Researcher: The target is general transcription factor 3C polypeptide 3 from Arachnida, possibly a single domain of it.

Target sequence: MDQNEEYGEYMCILKEHPNDPFAIFCVGITFIHMACQKFATKRHFLTIQGFEFLVRYSKMKGENQETFYNIGRALHQLGIKDAAIHYYKKALFSSPLITGPERDIFDLRREIAYNLCLIYQASGAMDLVYMYSRKYIVV

Starting nanobody, numbered sequentially: QVQLQESGGGLVQPGGSLRLSCAASGSLSSFLIMGWYRQAPGKQRELVAAIYSDGSTEYADSVKGRFTISRDNAKNTVYLQMNSLKPEDTAVYYCTALRGGRLLMYWGQGTQVTVSS

The predicted pose of the binder on its target:
């Protein structure tokens, strides 16, 4: 399914369920992805509206580890690395959504730190790679 | 911490003009895109104009040719010149900014524009 068909599908879902956080998130990411294309039309509108949808998603789901990780990972996949770093760091300082005996399975701090290390390694910031690896990955 | 403050709204007759201003507490050079949304009562928020860091601009079809967005980096201010105003332009207008690199989004408090006889 190409981006235009995917966008149309999510917009149809939004018409029926205007407060569906999944649809809001997917529309936001689709706008930003379209803005990243070589021949994007109205790139500025796509970019700012896409981030407005991400802000809506964040307000609806709350400020927690999972929410910030989802945003960070999507931005990372799109190659928007400074924004991804920002949201990964917000996720690291957030509590996991799940508490109790299964918290360790659903705690995303190790995955978040690994993704931060990937970004910093690609930019040559090896002292940050060492710091995040030591603190969150290597036990 | 960035704060955006709108001003210049008010009551105006159809066909009139207003100039909205959005003053930023930080340097405008850190913003990738700045723009103006509007929200009429009972309607969804609508992006009407955006200006990119290189000065390029984009407009909603409903305001193209009537509205002009501009920025003055020395004054840390973004403007929306609104000409040939119509009753359907009545809304609260919000300044918004997207910081480059980290893609942080900031909003003003809004300024009311009312176009009525």

Modeller: All structures and outcomes here are computed predictions, with no measurements behind them.

Researcher: In the binder's CDR1, Ile33 packs against the target's His44, Thr47 and Ile48. How would you characterise the predicted outcome of I33M?

Modeller: Impaired binding. The variant has no reliable pose, so contacts cannot explain why. The starting design remains the reference.

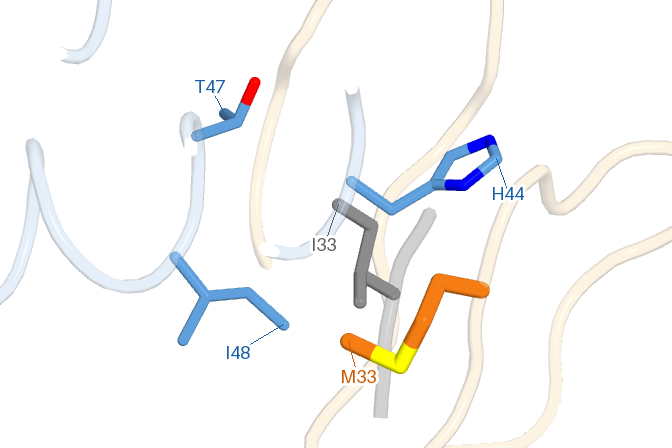
I33M beside target His44, Thr47 and Ile48, with the old side chain gray, the new one orange and target residues blue. The close-ups each come from a single predicted structure, whose polar contacts are dashed; a bond that most other predictions lack is treated as absent in the text.

Researcher: In CDR3, Leu98 and Leu103 both lie against the target's Phe51, and Leu103 also meets Ala83. Is L98Y/L103I a predicted upgrade or downgrade?

Modeller: A large downgrade, again without a dependable pose. Tyrosine's bulk or isoleucine's branching may fit poorly around Phe51, but their effects cannot be separated.

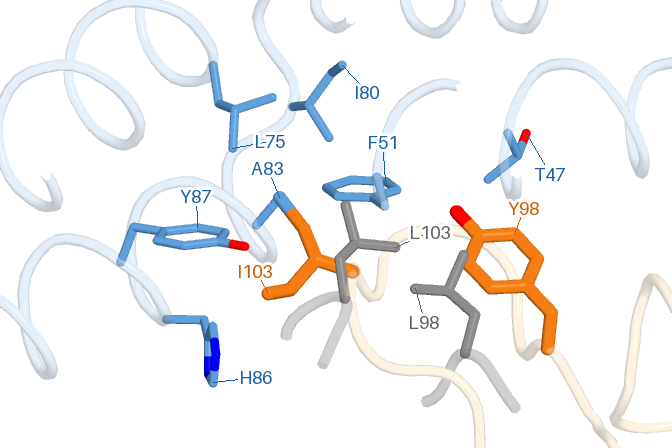
L98Y/L103I with target Thr47, Phe51, Leu75, Ile80, Ala83, His86 and Tyr87.

Researcher: CDR2's Glu58 contacts the target's Lys42, His44 and Phe45, and hydrogen-bonds to the backbone of Arg43, His44 and Phe45. What affinity change is expected for E58L/L103I?

Modeller: A large decrease, with no trustworthy pose. Leucine's side chain cannot make those hydrogen bonds, though L103I may also contribute. The reference stands.

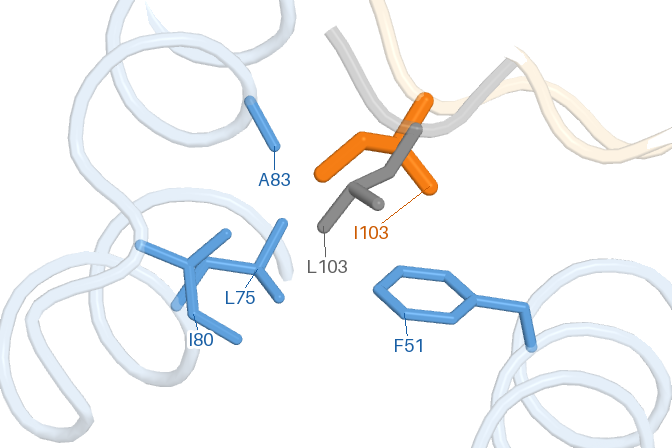
L103I near target Phe51, Leu75, Ile80 and Ala83, with the variant laid onto the earlier pose.

Researcher: CDR2's Tyr52 rests on the target's His44, and Leu103 on its Phe51 and Ala83. Does Y52S/L103Y lose or gain predicted affinity?

Modeller: It gains greatly and becomes the reference. Ser52 still meets His44, while Tyr103 only grazes target Tyr87. Binder Leu32 reaches target Ile80 and binder Tyr37 hydrogen-bonds to target Glu52, while binder Ala60 and Met105 lose some packing. The smaller serine may let the nanobody settle differently, but neither edit can be credited alone.

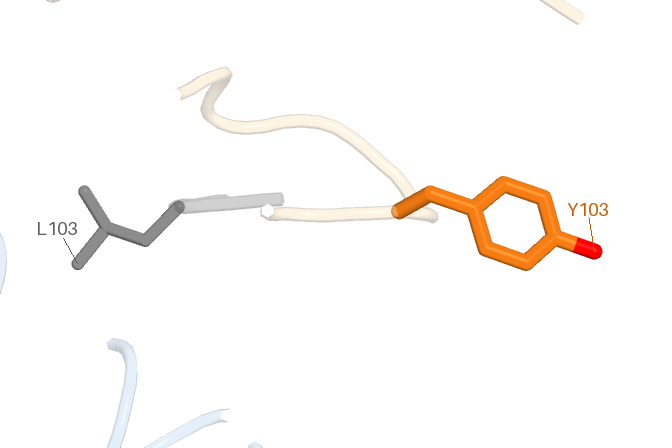
L103Y, with the old binder laid onto the new pose and no target residue close enough to draw.

Researcher: CDR3's Gly100 brushes the target's Ala83 and Tyr87. How would you characterise G100K in the predictions?

Modeller: Improved binding, making it the reference. Lys100 has no consistent target contact, so the effect may be indirect, perhaps through loop shape. Binder Ala60, Thr96 and Arg102 gain packing on target Phe45, Ile48 and His86 respectively. The new Leu32 and Tyr37 interactions disappear, as does Met105's contact with target Val55.

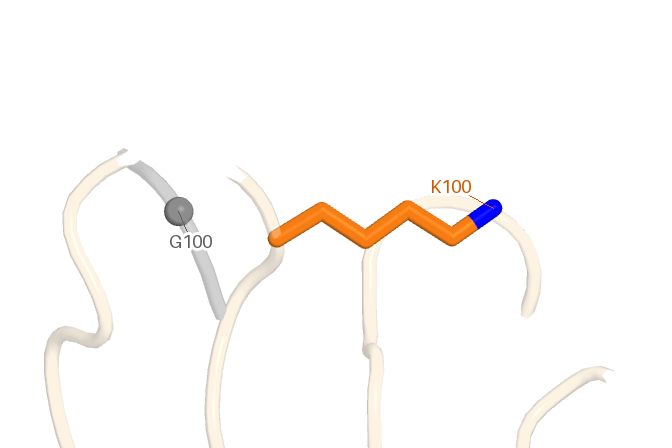
G100K, with the old binder laid onto the new pose and no target residue within drawing range.

Researcher: CDR2's Ser56 hydrogen-bonds to the target's His44. Is S56L a modelled upgrade or downgrade?

Modeller: Neither; it is a sideways move, and the reference stays. Leu56 only skims His44, and binder Tyr103 loses contact with target Ala83. The serine's hydrogen bond appears dispensable.

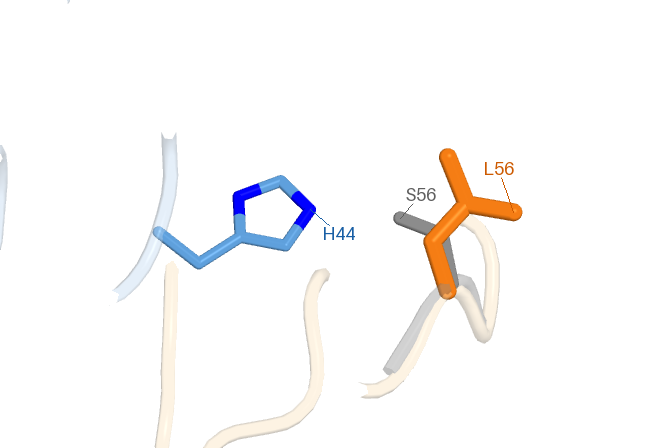
S56L beside target His44.

Researcher: CDR3's Leu104 leans on the target's His86. What is the expected affinity change for L104K?

Modeller: None to speak of, so Leu104 stays. Lysine finds no lasting partner, suggesting that the His86 contact contributes little.

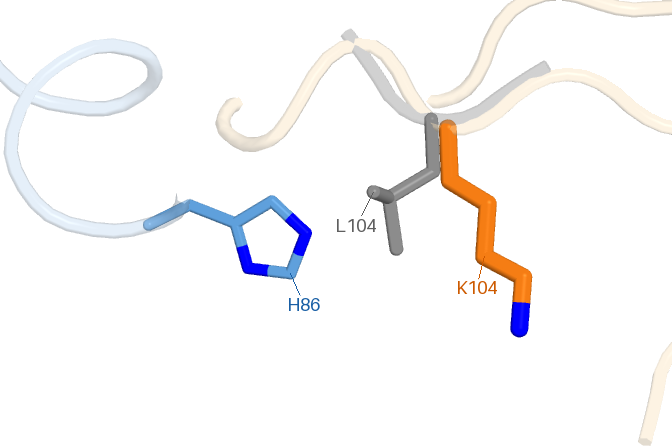
L104K beside target His86.

Researcher: In the current reference, Tyr103 packs against the target's Phe51, Ile80 and Ala83. Does Y103W lose or gain predicted affinity?

Modeller: It loses affinity and is dropped. Tryptophan keeps those contacts and adds target Thr47, so the contacts don't explain the loss. Its larger ring may fit this mostly hydrophobic patch less comfortably.

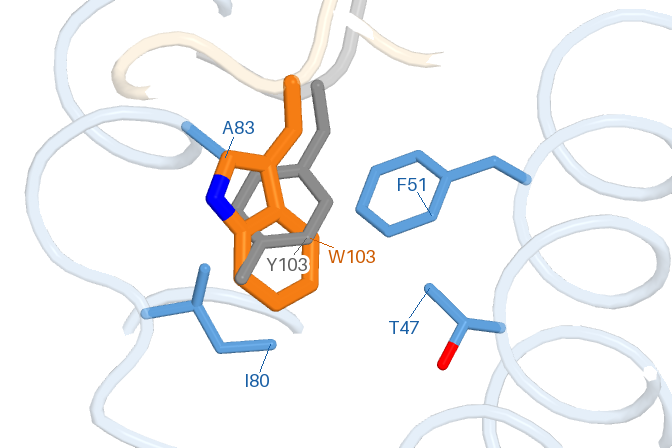
Y103W among target Thr47, Phe51, Ile80 and Ala83.

Researcher: Ile33 still sits against the target's His44, Thr47 and Ile48. What is the predicted outcome of I33M on this reference?

Modeller: Improved binding, and it is carried forward. Met33 keeps those neighbours and reaches target Arg43. Binder Ser56 adds a backbone hydrogen bond with His44, while Thr96 loses target Ile48 and Tyr103 loses Ala83. The same edit hurt the starting design, so methionine's flexible reach probably helps only in the setting created by the intervening edits.

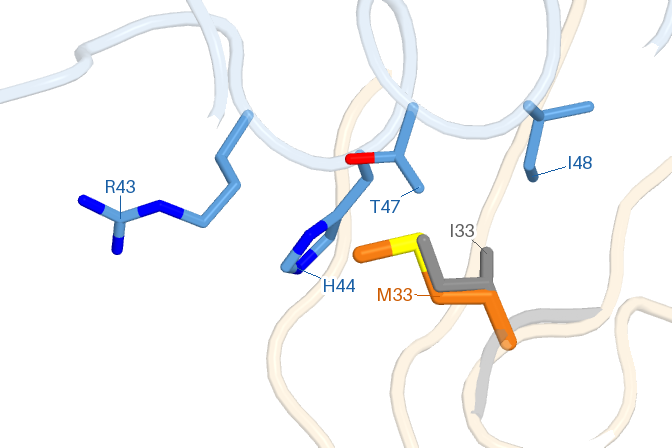
I33M among target Arg43, His44, Thr47 and Ile48.

Researcher: CDR2's Ala50 touches the target's Phe45. Is A50S a predicted upgrade or downgrade?

Modeller: Neither, so Ala50 stays. Serine packs against and hydrogen-bonds to target His44, but binder Ser56 loses its backbone bond there. The exchange may simply balance out.

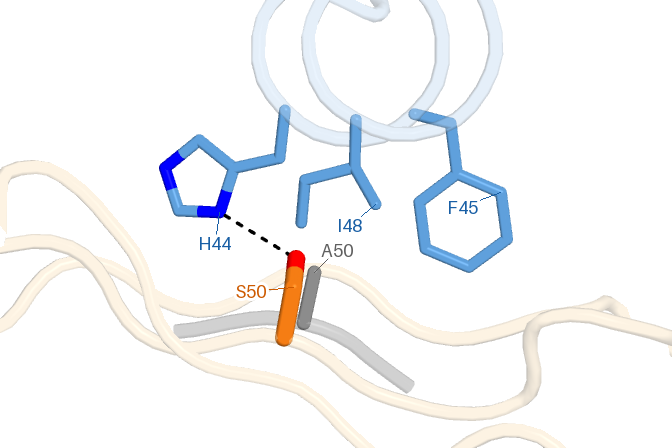
A50S with target His44, Phe45 and Ile48.

Researcher: Met33 spans the target's Arg43, His44, Thr47 and Ile48. What affinity change is expected for M33T?

Modeller: Essentially none, and Met33 remains. The shorter threonine retains only His44 and Ile48, and Ser56's backbone bond goes. Reaching Arg43 therefore seems optional, and reach alone cannot explain methionine's advantage over isoleucine.

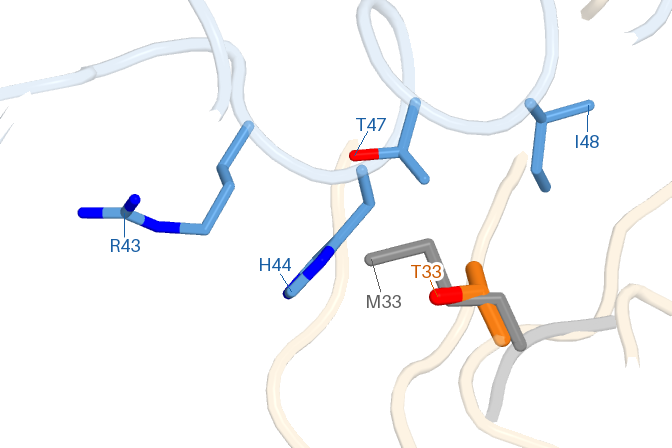
M33T with target Arg43, His44, Thr47 and Ile48.

Researcher: Glu58 still grips the target's Lys42 to Phe45 stretch, while neighbouring Tyr59 lightly touches Lys42 and Phe45. Does E58L/Y59N lose or gain predicted affinity?

Modeller: It loses heavily and is discarded. Leu58 keeps only Phe45 packing, and Asn59 has no stable contact. Binder Met33 and Tyr37 also lose packing, although binder Arg45 gains a backbone hydrogen bond with target Arg56 and Met105 meets Phe51. Glutamate's carboxylate suits the backbone NH groups near the start of a target helix, so its removal is the likely cause, though E58L never appears alone.

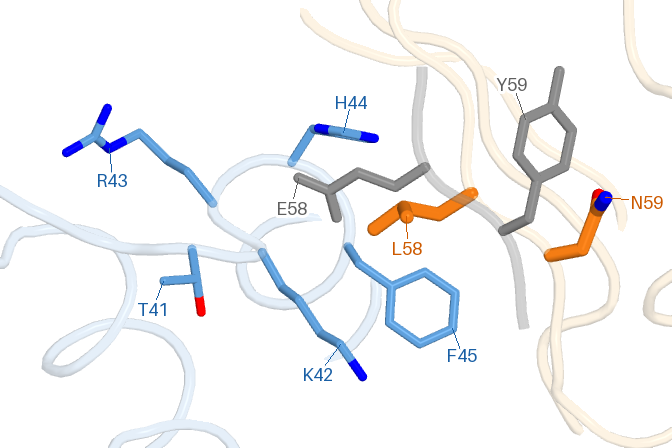
E58L/Y59N alongside target Thr41, Lys42, Arg43, His44 and Phe45.

Researcher: CDR1's Leu32 grazes the target's Thr47, and Ser56 hydrogen-bonds to its His44. How would you characterise the modelled outcome of L32I/S56V?

Modeller: Unchanged binding, so the reference holds. Ile32 makes no regular contact. Val56 packs on His44 and keeps the backbone bond, while binder Ser52 gains a hydrogen bond to that histidine. Again, Ser56's hydroxyl looks replaceable.

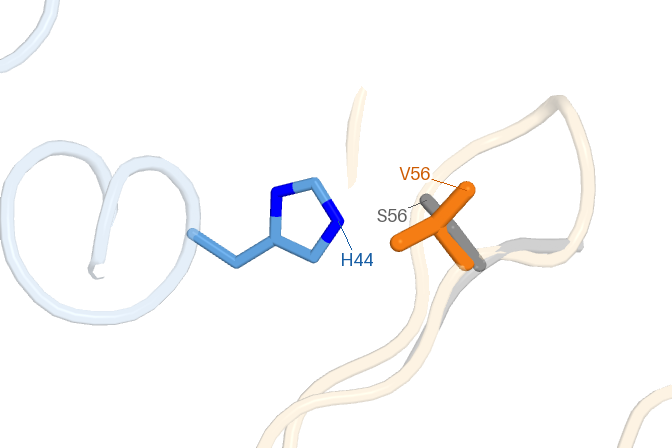
S56V beside target His44.

Researcher: CDR3's Arg102 now lies against the target's Asp82, and Leu104 against its His86. Is R102K/L104Y a predicted upgrade or downgrade?

Modeller: A downgrade, so neither edit is kept. Lys102 moves to His86, with packing and a backbone hydrogen bond, while Tyr104 has no persistent contact. Binder Tyr103 regains target Ala83, but Met105 loses Ile48. Leaving the acidic Asp82 or accommodating tyrosine could be costly; the pair doesn't reveal which.

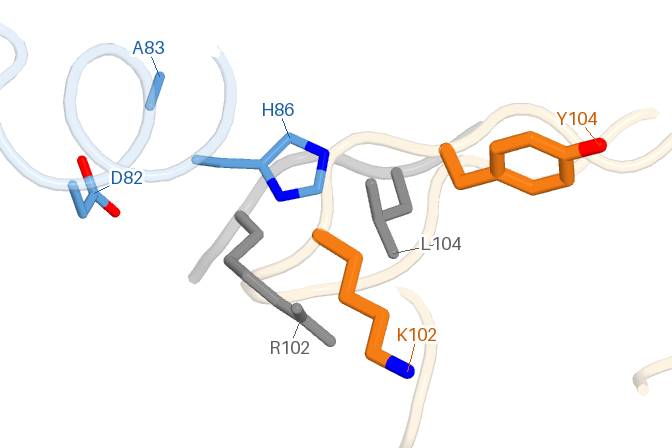
R102K/L104Y near target Asp82, Ala83 and His86.

Researcher: Tyr59 has only glancing contact with the target's Lys42 and Phe45. What is the expected affinity change for Y59T?

Modeller: Nothing appreciable, and Tyr59 stays. Threonine still brushes Phe45. The ring seems unnecessary, which points further toward E58L as the problem in E58L/Y59N, although asparagine could behave differently.

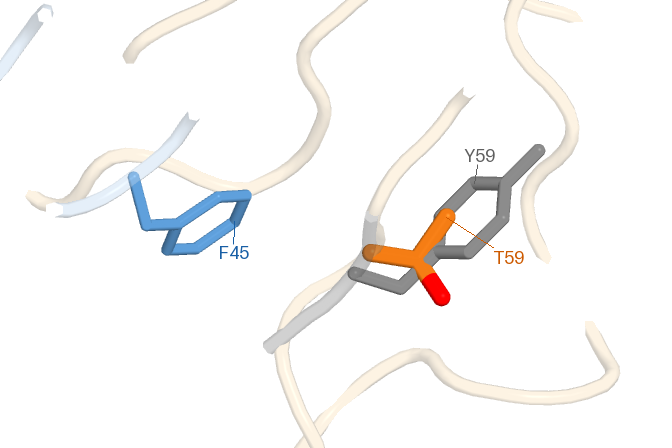
Y59T beside target Phe45.

Researcher: Back to Met33, against the target's Arg43, His44, Thr47 and Ile48. Does M33E lose or gain predicted affinity?

Modeller: Neither, so Met33 is retained. Glutamate packs against all but Arg43 and hydrogen-bonds to His44, while binder Ser56 loses its bonds to that residue. The new polar interaction may offset those losses.

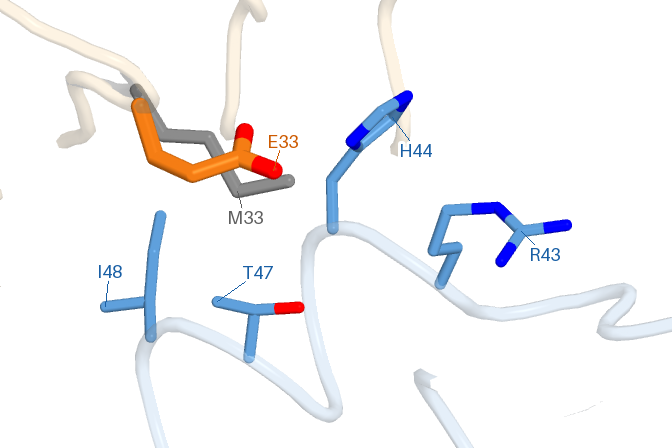
M33E with target Arg43, His44, Thr47 and Ile48.

Researcher: Which design is best overall?

Modeller: The one carrying I33M/Y52S/G100K/L103Y. Its modelled interface is confident, and it is predicted to bind far better than the starting design.

Final sequence: QVQLQESGGGLVQPGGSLRLSCAASGSLSSFLMMGWYRQAPGKQRELVAAISSDGSTEYADSVKGRFTISRDNAKNTVYLQMNSLKPEDTAVYYCTALRKGRYLMYWGQGTQVTVSS

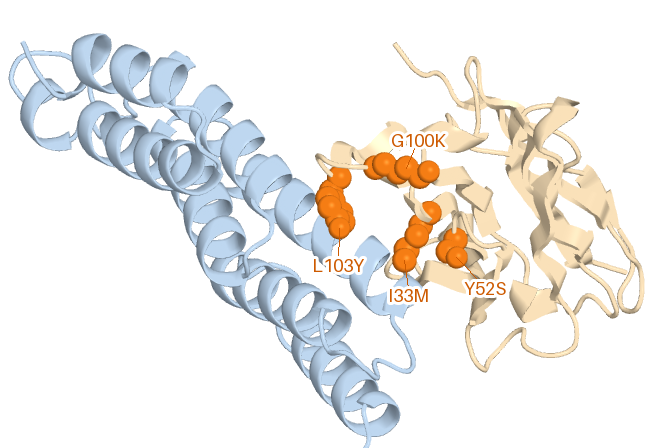
The whole final complex, with the target pale blue, the binder pale orange and side chains that differ from the start as orange spheres.

Researcher: What does this target want from a binder?

Modeller: The predictions favor a carboxylate at binder position 58, bonding to the target's backbone from Arg43 to Phe45, with nonpolar packing nearby. Binder Leu47, Ala50 and Ala60 cover target Phe45, while Met33, Tyr37, Leu47 and Met105 surround Ile48. Binder Leu98 and Tyr103 cover target Phe51, and framework Arg45 forms a salt bridge with target Glu52.

They also favor the pairing of a small Ser52 with an aromatic Tyr103, and lysine over glycine at 100. In that setting, position 33 takes methionine, threonine or glutamate about equally. Positions 50, 56 and 59 tolerate the single edits tried, and 104 accepts lysine.

They argue against tryptophan at 103, the R102K/L104Y pair, and the combinations containing E58L or L103I. Extra contacts alone are a poor guide, and an edit's value can depend on the rest of the binder.